Client: The site on this bacterial Fe-S oxidoreductase is mostly helical and mixes aromatic rings with charged side chains. A binder has to cover the greasy parts without stranding the charges away from water. My starting point is a nanobody, numbered sequentially like the target and not by an antibody scheme.

Target: MLSLYHRIQKIESLQKTVDKEVRQCKSHTGIECVQHCAHCCSYEDITASPAEFLPFAWHAWRLGLLDQWFDELDKHDSKVCAFARLSEGAWGCKIYPARGLICRLFGFSATTDKNGRPLFAACRILRQHRPELVENVTGYLARGGKMPVIAHYYRQLSAIEPALGREMMPINQAIKKALEIIYFHFSYRECA

Starting nanobody: QVQLVESGGGLVQPGGSLRLSCAASGFTFPFETFLVIGWFRQAPGQGLEAVAAIFLKSDYTYYADSVKGRFTISRDNSKNTLYLQMNSLRAEDTAVYYCAAKRRSRGPGDDYYDYWGQGTLVTVSS

A model of the two together, with the target as the first chain:
Amino acid sequence: MLSLYHRIQKIESLQKTVDKEVRQCKSHTGIECVQHCAHCCSYEDITASPAEFLPFAWHAWRLGLLDQWFDELDKHDSKVCAFARLSEGAWGCKIYPARGLICRLFGFSATTDKNGRPLFAACRILRQHRPELVENVTGYLARGGKMPVIAHYYRQLSAIEPALGREMMPINQAIKKALEIIYFHFSYRECA
Amino acid sequence: QVQLVESGGGLVQPGGSLRLSCAASGFTFPFETFLVIGWFRQAPGQGLEAVAAIFLKSDYTYYADSVKGRFTISRDNSKNTLYLQMNSLRAEDTAVYYCAAKRRSRGPGDDYYDYWGQGTLVTVSS
């Protein structure tokens, strides 16, 4: 089995592949979020795997930020993502460059129908405010255009992390578990 | 003012069992102050080895490969006490066992453990 560090590198590479597919979709369709939107981060029912947050946790360890993030997560008392800025003058994600796989896929991905064909999973905000962009993506997919398929990426995540990648839990728990894994692996084992 | 006091050490035959306890005092609710608490050991002439640890809010646990499957860490918050159940003991488990806790930090670069007990001796010998 690859080392934890090498598995983290593979997960980062997987996330970059998602970003590349989303950029290609954007270039063909014009799809993008409404400016300053963080509405998808306001949902209380987002689940994720701890594996998709291992890159974030590793970078947090490297930067000496583990204790800060443990504090943030331990003080947070709602199911809304702890890193969402929803009620201040600046909406968005506190950890945007290191956000998880689900964070990259939400609003920019497809599910599959029973025949295996991609079906765009547009967020409600885009459907309300930019229905022409939703139609552009639908046409793009009908012409054989590529967009990330959620299940395909989670299967690849599970290939990198077989047990952990299949654990789905509320997003704040997933992030905390990723931090705990990194803490024991890199900080605790190097004590003494 | 914070104290960790270990107990339960002693002499045991190979294959036997012991249960170590670590009682925490010096705060109204010491386990609310700690992020992580765990066990280290030091055999004669050797350095410290991390044995097992637990995150107090999540119950996420760590075990060294040498003890995995044989040792179990647990805690009782009402008694502010950490436990280490040691089963299938071997001669190489002979060491002084220390309880250690890391309090929540306000800054980068904190030590992993801020508080240490005095240790309890475990001897595994026929």

Consultant: Every structure and binding outcome here is computed, not measured. Mutations are always in the nanobody, and each variant is built on, and compared with, the best design so far.

Client: Take Lys57Asp + Tyr62Arg + Arg104Thr. In CDR2, Lys57 lies against the target's Asp74, and Tyr62 against its Phe184, Tyr188 and Arg189. In CDR3, Arg104 forms a salt bridge with that same aspartate. Does this variant retain less predicted affinity?

Consultant: Yes, far less, and it has no reliable pose. Removing positive charges near the target's Asp74 while adding a negative one probably hurts, though the mutations cannot be judged separately.

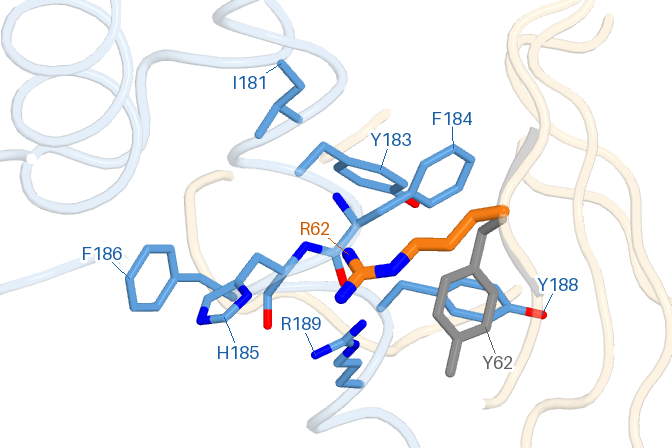
Tyr62Arg overlaid on the earlier pose near target Phe184, Tyr188 and Arg189, with the old side chain gray, the new one orange and target residues blue. These views use one predicted model apiece and draw its polar contacts as dashes; only those that persist from model to model count as bonds in the text.

Client: Next is Tyr60His + Tyr62Phe + Gly107Asn. Tyr60 in CDR2 covers the target's Lys177, Glu180, Ile181 and Phe184, sharing the last with our Tyr62. Gly107 in CDR3 has no steady partner. Does this sacrifice binding strength?

Consultant: Yes, a large loss is predicted, with no settled placement. The smaller histidine ring or the missing hydroxyls could matter, as could the loss of glycine's flexibility.

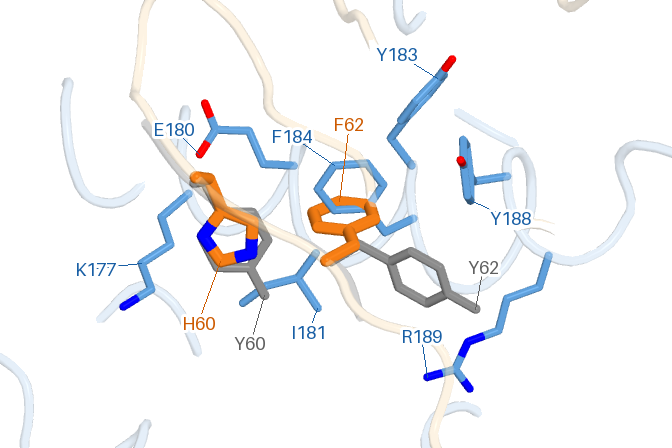
Tyr60His + Tyr62Phe overlaid on the earlier pose, near target Glu180, Phe184 and Tyr188.

Client: Lys102 in CDR3 forms a salt bridge with the target's Asp67 and rests on its Tyr183. Is Lys102Phe a stronger binder?

Consultant: No, it is predicted to be much weaker, and no dependable complex emerges. Phenylalanine cannot pair with aspartate, and its rigid ring may fit poorly where a flexible chain lies.

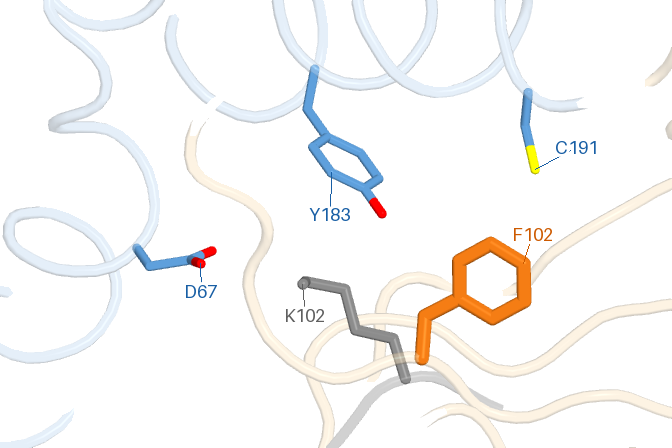
Lys102Phe overlaid on the earlier pose, near target Asp67 and Tyr183.

Client: What would you expect from Phe55Glu + Tyr62Gln + Pro108Gln? Phe55 in CDR2 sits among the target's Phe70, Glu180, Tyr183 and Phe184. Our Tyr62 also meets that last ring, while Pro108 in CDR3 only grazes target Gly64.

Consultant: Expect far weaker binding, with the pose unresolved. Aromatic cover is removed and a carboxylate would land near the target's Glu180, either of which might contribute.

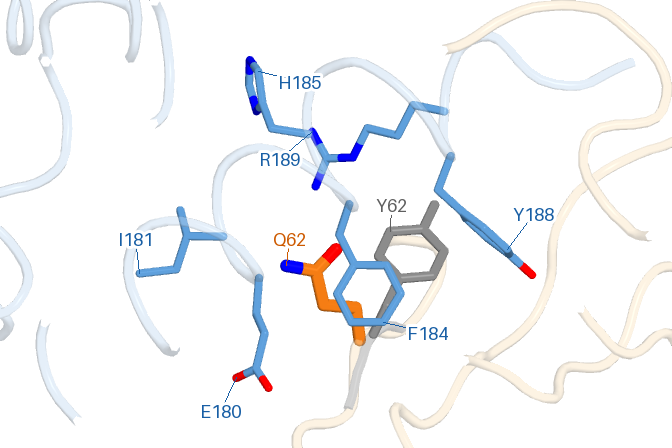
Tyr62Gln overlaid on the earlier pose, near target Phe184, Tyr188 and Arg189.

Client: Arg104Met changes only the arginine paired with the target's Asp74. Does it retain less affinity?

Consultant: Yes, predicted affinity drops, and the placement becomes uncertain. Methionine is long but neutral, so the lost charge is the likely cause.

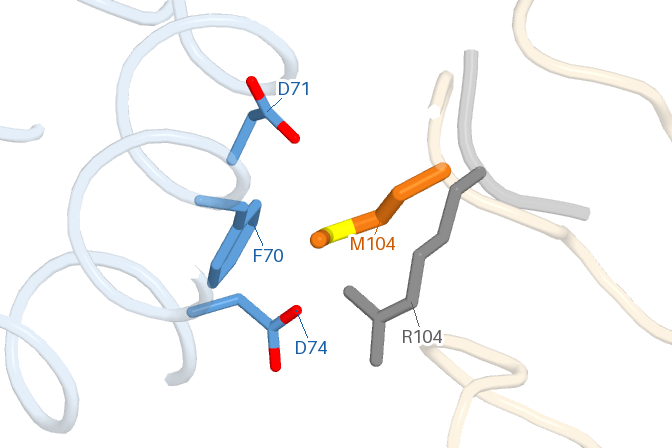
Arg104Met beside target Phe70, Asp71 and Asp74.

Client: Ser105 in CDR3 touches the target's Asp67. Does Ser105Glu cost binding strength?

Consultant: Yes, the computed cost is large, and no convincing pose remains. A bigger, negative side chain would probably repel that aspartate.

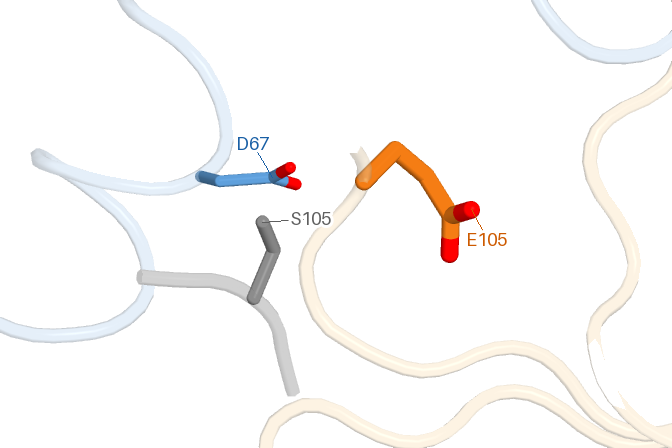
Ser105Glu overlaid on the earlier pose, beside target Asp67.

Client: Tyr112 in CDR3 leans on the target's Ser187. Is Tyr112Arg a stronger binder?

Consultant: Yes, it is predicted to be stronger, and the mutation carries forward. The arginine finds no steady partner, but a backbone hydrogen bond appears between the nanobody's Trp39 and the target's Tyr188. The benefit may be indirect, since contacts at the mutated position do not explain it.

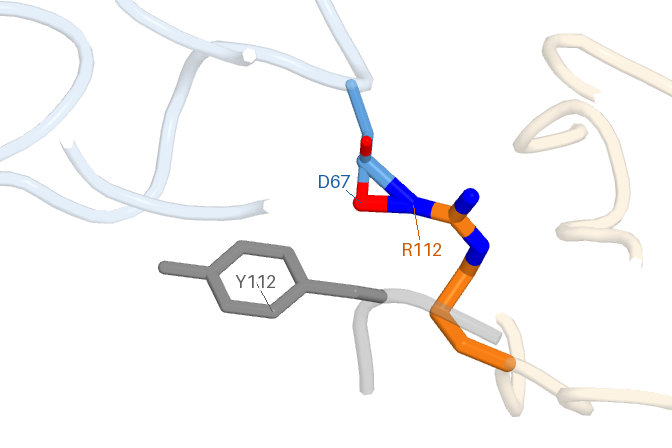
Tyr112Arg near target Asp67, with the old binder overlaid on the new pose.

Client: What would you expect from Tyr60Asn + Thr61Val + Lys102Val? Tyr60 spans the target helix from Lys177 to Phe184, its neighbor Thr61 just brushes that phenylalanine, and Lys102 holds the target's Asp67 and Tyr183.

Consultant: Expect stronger binding, probably, so this becomes the best design so far. The pose shifts: Asn60 hydrogen bonds to target Glu180, Val102 meets target Tyr188, and Val61 has no lasting contact. Our Tyr62 now reaches target Lys177 and our Leu35 reaches target Tyr183, while backbone hydrogen bonds to target Tyr188 disappear. The new seating may fit better, but this variant alone cannot assign the credit.

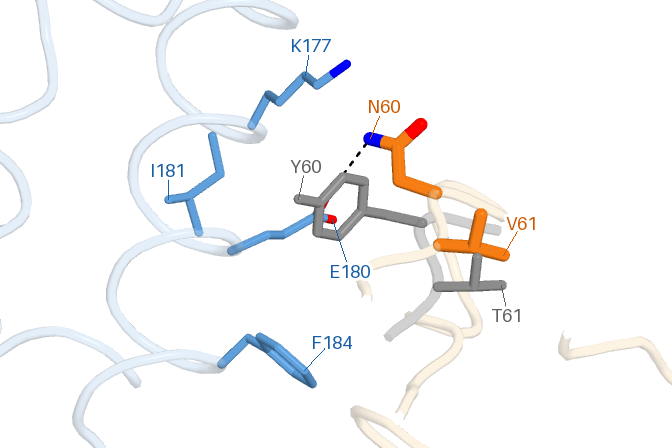
Tyr60Asn + Thr61Val beside target Lys177, Glu180, Ile181 and Phe184.

Client: Our Tyr62 now lies across the target's Lys177, Glu180, Ile181 and Phe184, and hydrogen bonds to the glutamate. Does Tyr62Arg alone retain less affinity?

Consultant: Yes, far less in the prediction. Arginine keeps only the target's Ile181 and Phe184, and our Asp114 loses its hold on target Tyr188. Tyrosine probably suits this mixed surface by offering both a ring and a hydroxyl, while arginine may be repelled by the target's Lys177.

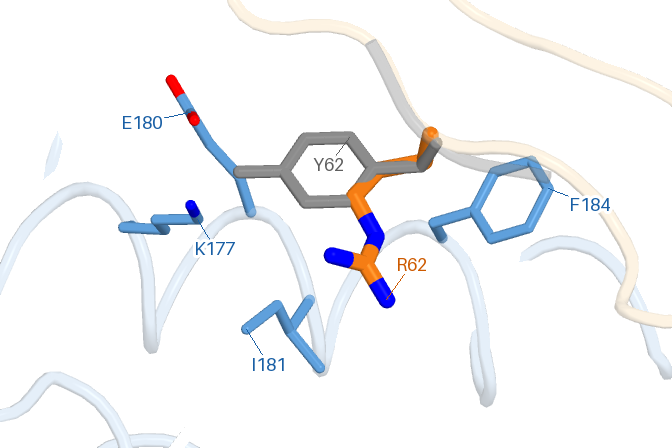
Tyr62Arg beside target Lys177, Glu180, Ile181 and Phe184.

Client: In the current pose, Phe55 rests on the target's Glu180 and Tyr183. Our Ser58 hydrogen bonds to the former and our Arg112 to the latter. Does Phe55His + Ser58His + Arg112Ile sacrifice strength?

Consultant: Yes, predicted strength falls sharply, leaving no trustworthy pose. Histidine may crowd the serine's place, and isoleucine's side chain cannot hydrogen bond, but the effects are entangled.

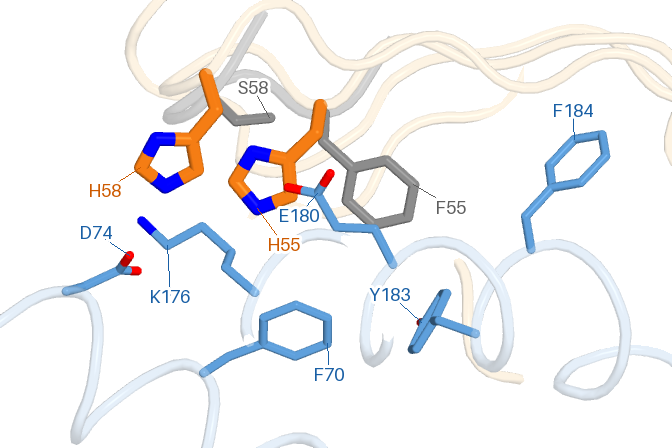
Phe55His + Ser58His overlaid on the earlier pose, near target Glu180, Tyr183 and Phe184.

Client: Is Phe55His alone, changing just that ring against the target's Glu180 and Tyr183, a stronger binder?

Consultant: No, it is modelled as far weaker, again without a clear placement. This mutation is damaging by itself, probably because a smaller, more polar ring covers the aromatic patch poorly.

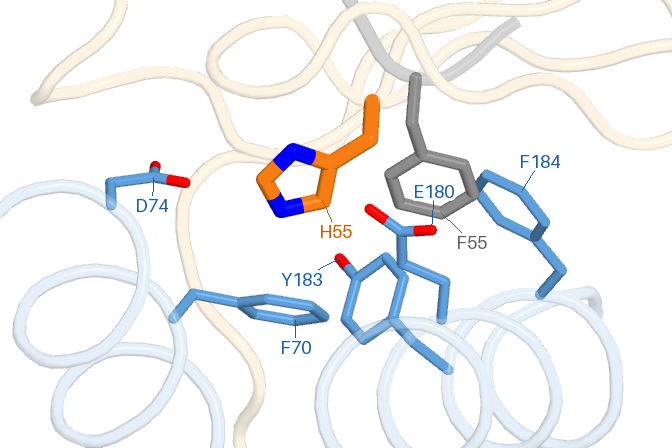
Phe55His among target Phe70, Glu180, Tyr183 and Phe184.

Client: What would you expect from Phe55Tyr, which adds a hydroxyl to the same ring?

Consultant: Expect weaker binding, likely. Tyrosine contacts the target's Glu180, Tyr183 and Phe184 and hydrogen bonds to the backbone there, but our Asp114 lets go of target Tyr188. The new bonds may not repay the cost of taking a hydroxyl out of water.

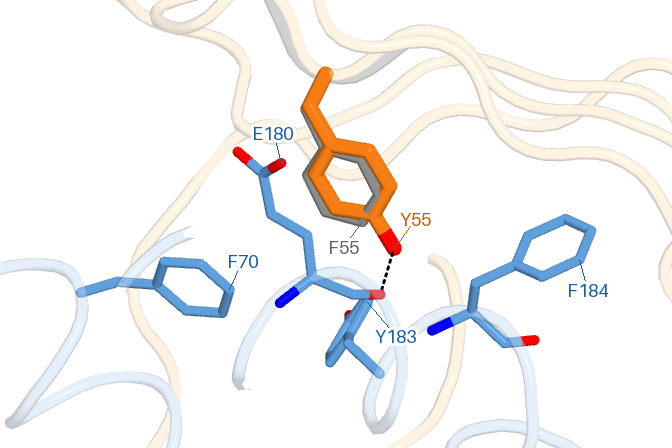
Phe55Tyr among target Phe70, Glu180, Tyr183 and Phe184.

Client: Leu35 in CDR1 touches the target's Phe70 and Tyr183. Does Leu35Met retain less affinity?

Consultant: No, predicted affinity is about the same, and leucine stays. Methionine keeps only target Tyr183, while our Arg104 and Asp114 lose their links to target Asp74 and Tyr188. The contacts do not explain why those losses are tolerated.

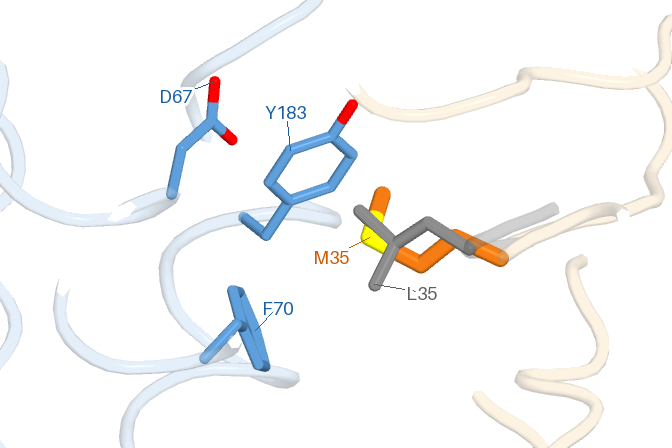
Leu35Met near target Asp67, Phe70 and Tyr183.

Client: Does Arg104Lys, at the salt bridge to the target's Asp74, sacrifice strength?

Consultant: No, computed strength is preserved, though arginine remains in the design. Lysine makes the same bridge. Together with the methionine result, this suggests that positive charge matters more here than exact shape.

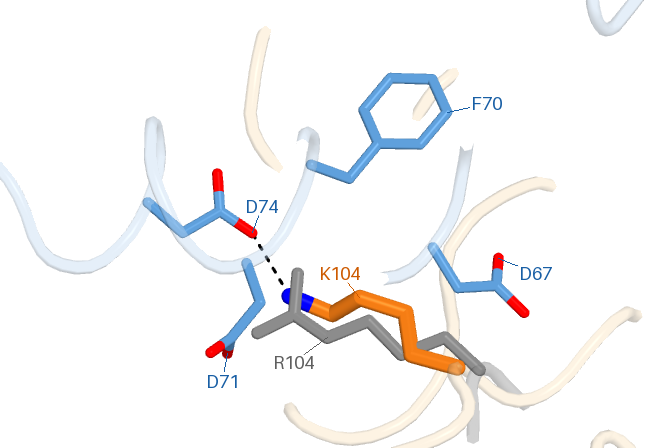
Arg104Lys near target Phe70, Asp71 and Asp74.

Client: Our Asn60 hydrogen bonds to the target's Glu180. Is Asn60Glu a stronger binder?

Consultant: No, it is predicted to be far weaker. The glutamate gains a salt bridge to target Lys177, but our Tyr62 loses that lysine and our Asp114 loses target Tyr188. Replacing a hydrogen bond to target Glu180 with a nearby like charge probably outweighs the new bridge.

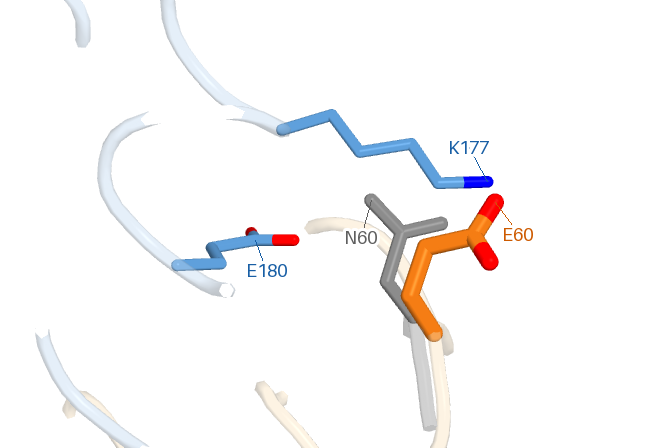
Asn60Glu beside target Lys177 and Glu180.

Client: Our Val102 sits against the target's Tyr188. What would you expect from Val102Lys, which restores the starting residue?

Consultant: Expect stronger binding, probably, and the lysine is kept. The pose shifts again, with Lys102 bridging to target Asp67 and lying on target Tyr183. Our Ala50 regains target Tyr188 as our Asp114 leaves it, and our Asp111 meets target Leu66, despite approaching the like charge of target Asp67. Lysine plausibly wins by supplying both a charge and a hydrocarbon stem. The earlier triple mutation therefore seems to owe its gain to Tyr60Asn + Thr61Val.

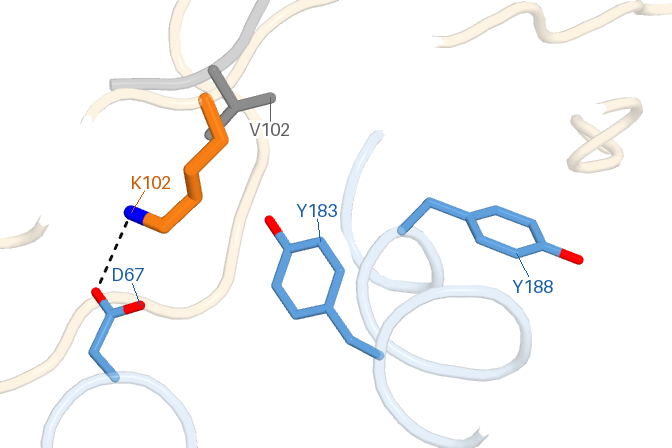
Val102Lys near target Asp67, Tyr183 and Tyr188.

Client: Asn60Ser shortens a side chain that hydrogen bonds to the target's Glu180. Does it retain less affinity?

Consultant: Yes, less is predicted, so asparagine stays. Serine keeps the bond and our Trp116 gains contact with target Tyr188, but our Tyr62 slips off target Lys177. Asparagine's reach may help seat that tyrosine.

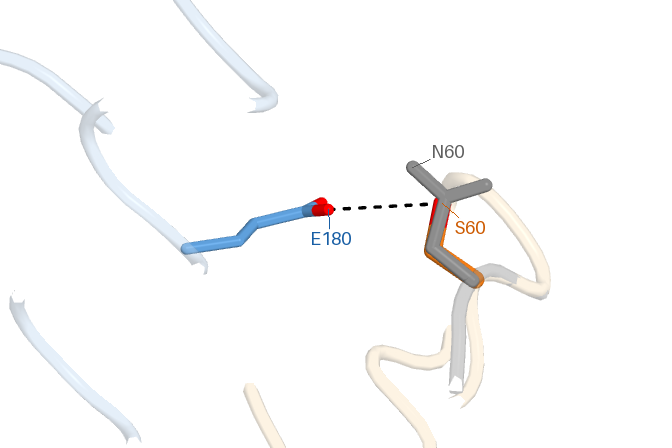
Asn60Ser beside target Glu180.

Client: Which design is best overall?

Consultant: The one carrying Tyr60Asn + Thr61Val + Tyr112Arg. It is predicted to bind far better than the start, with a confidently modelled interface.

Final nanobody: QVQLVESGGGLVQPGGSLRLSCAASGFTFPFETFLVIGWFRQAPGQGLEAVAAIFLKSDNVYYADSVKGRFTISRDNSKNTLYLQMNSLRAEDTAVYYCAAKRRSRGPGDDRYDYWGQGTLVTVSS

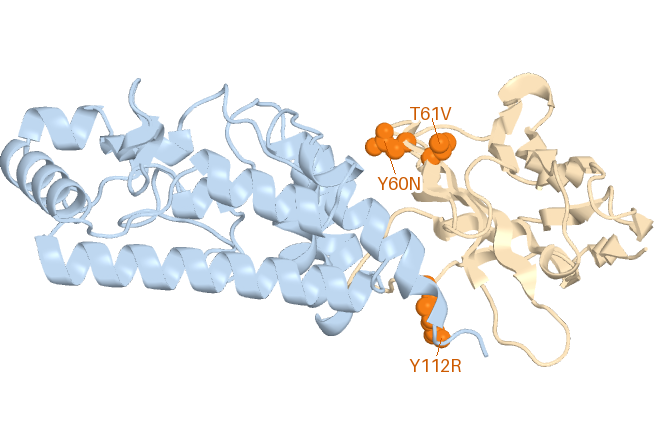
The final complex, with the target pale blue, the nanobody pale orange and the side chains of Tyr60Asn + Thr61Val + Tyr112Arg as orange spheres.

Client: So what does this target want from a binder?

Consultant: The predictions favor nonpolar cover for its aromatic residues, Phe70, Tyr183, Phe184 and Tyr188. The nanobody supplies this through Leu35 and Val36 in CDR1, Ala53, Phe55 and Tyr62 in CDR2, and framework Phe40, Leu48 and Ala50. Position 55 does best with a plain phenyl ring and position 62 with tyrosine, while position 35 accepts leucine or methionine.

Around that patch, they favor neutral hydrogen bond donors facing the target's Glu180, namely our Ser58 and Asn60. They also favor positive charges facing its aspartates: lysine at 102 for target Asp67, and arginine or lysine at 104 for target Asp74. Arginine is preferred to tyrosine at our position 112, for unclear reasons.

They argue against glutamate at binder positions 60 and 105, polar rings at 55, arginine at 62, phenylalanine at 102 and loss of the charge at 104. An added hydrogen bond or salt bridge is not enough to improve predicted binding if the side chain suits its other neighbors poorly.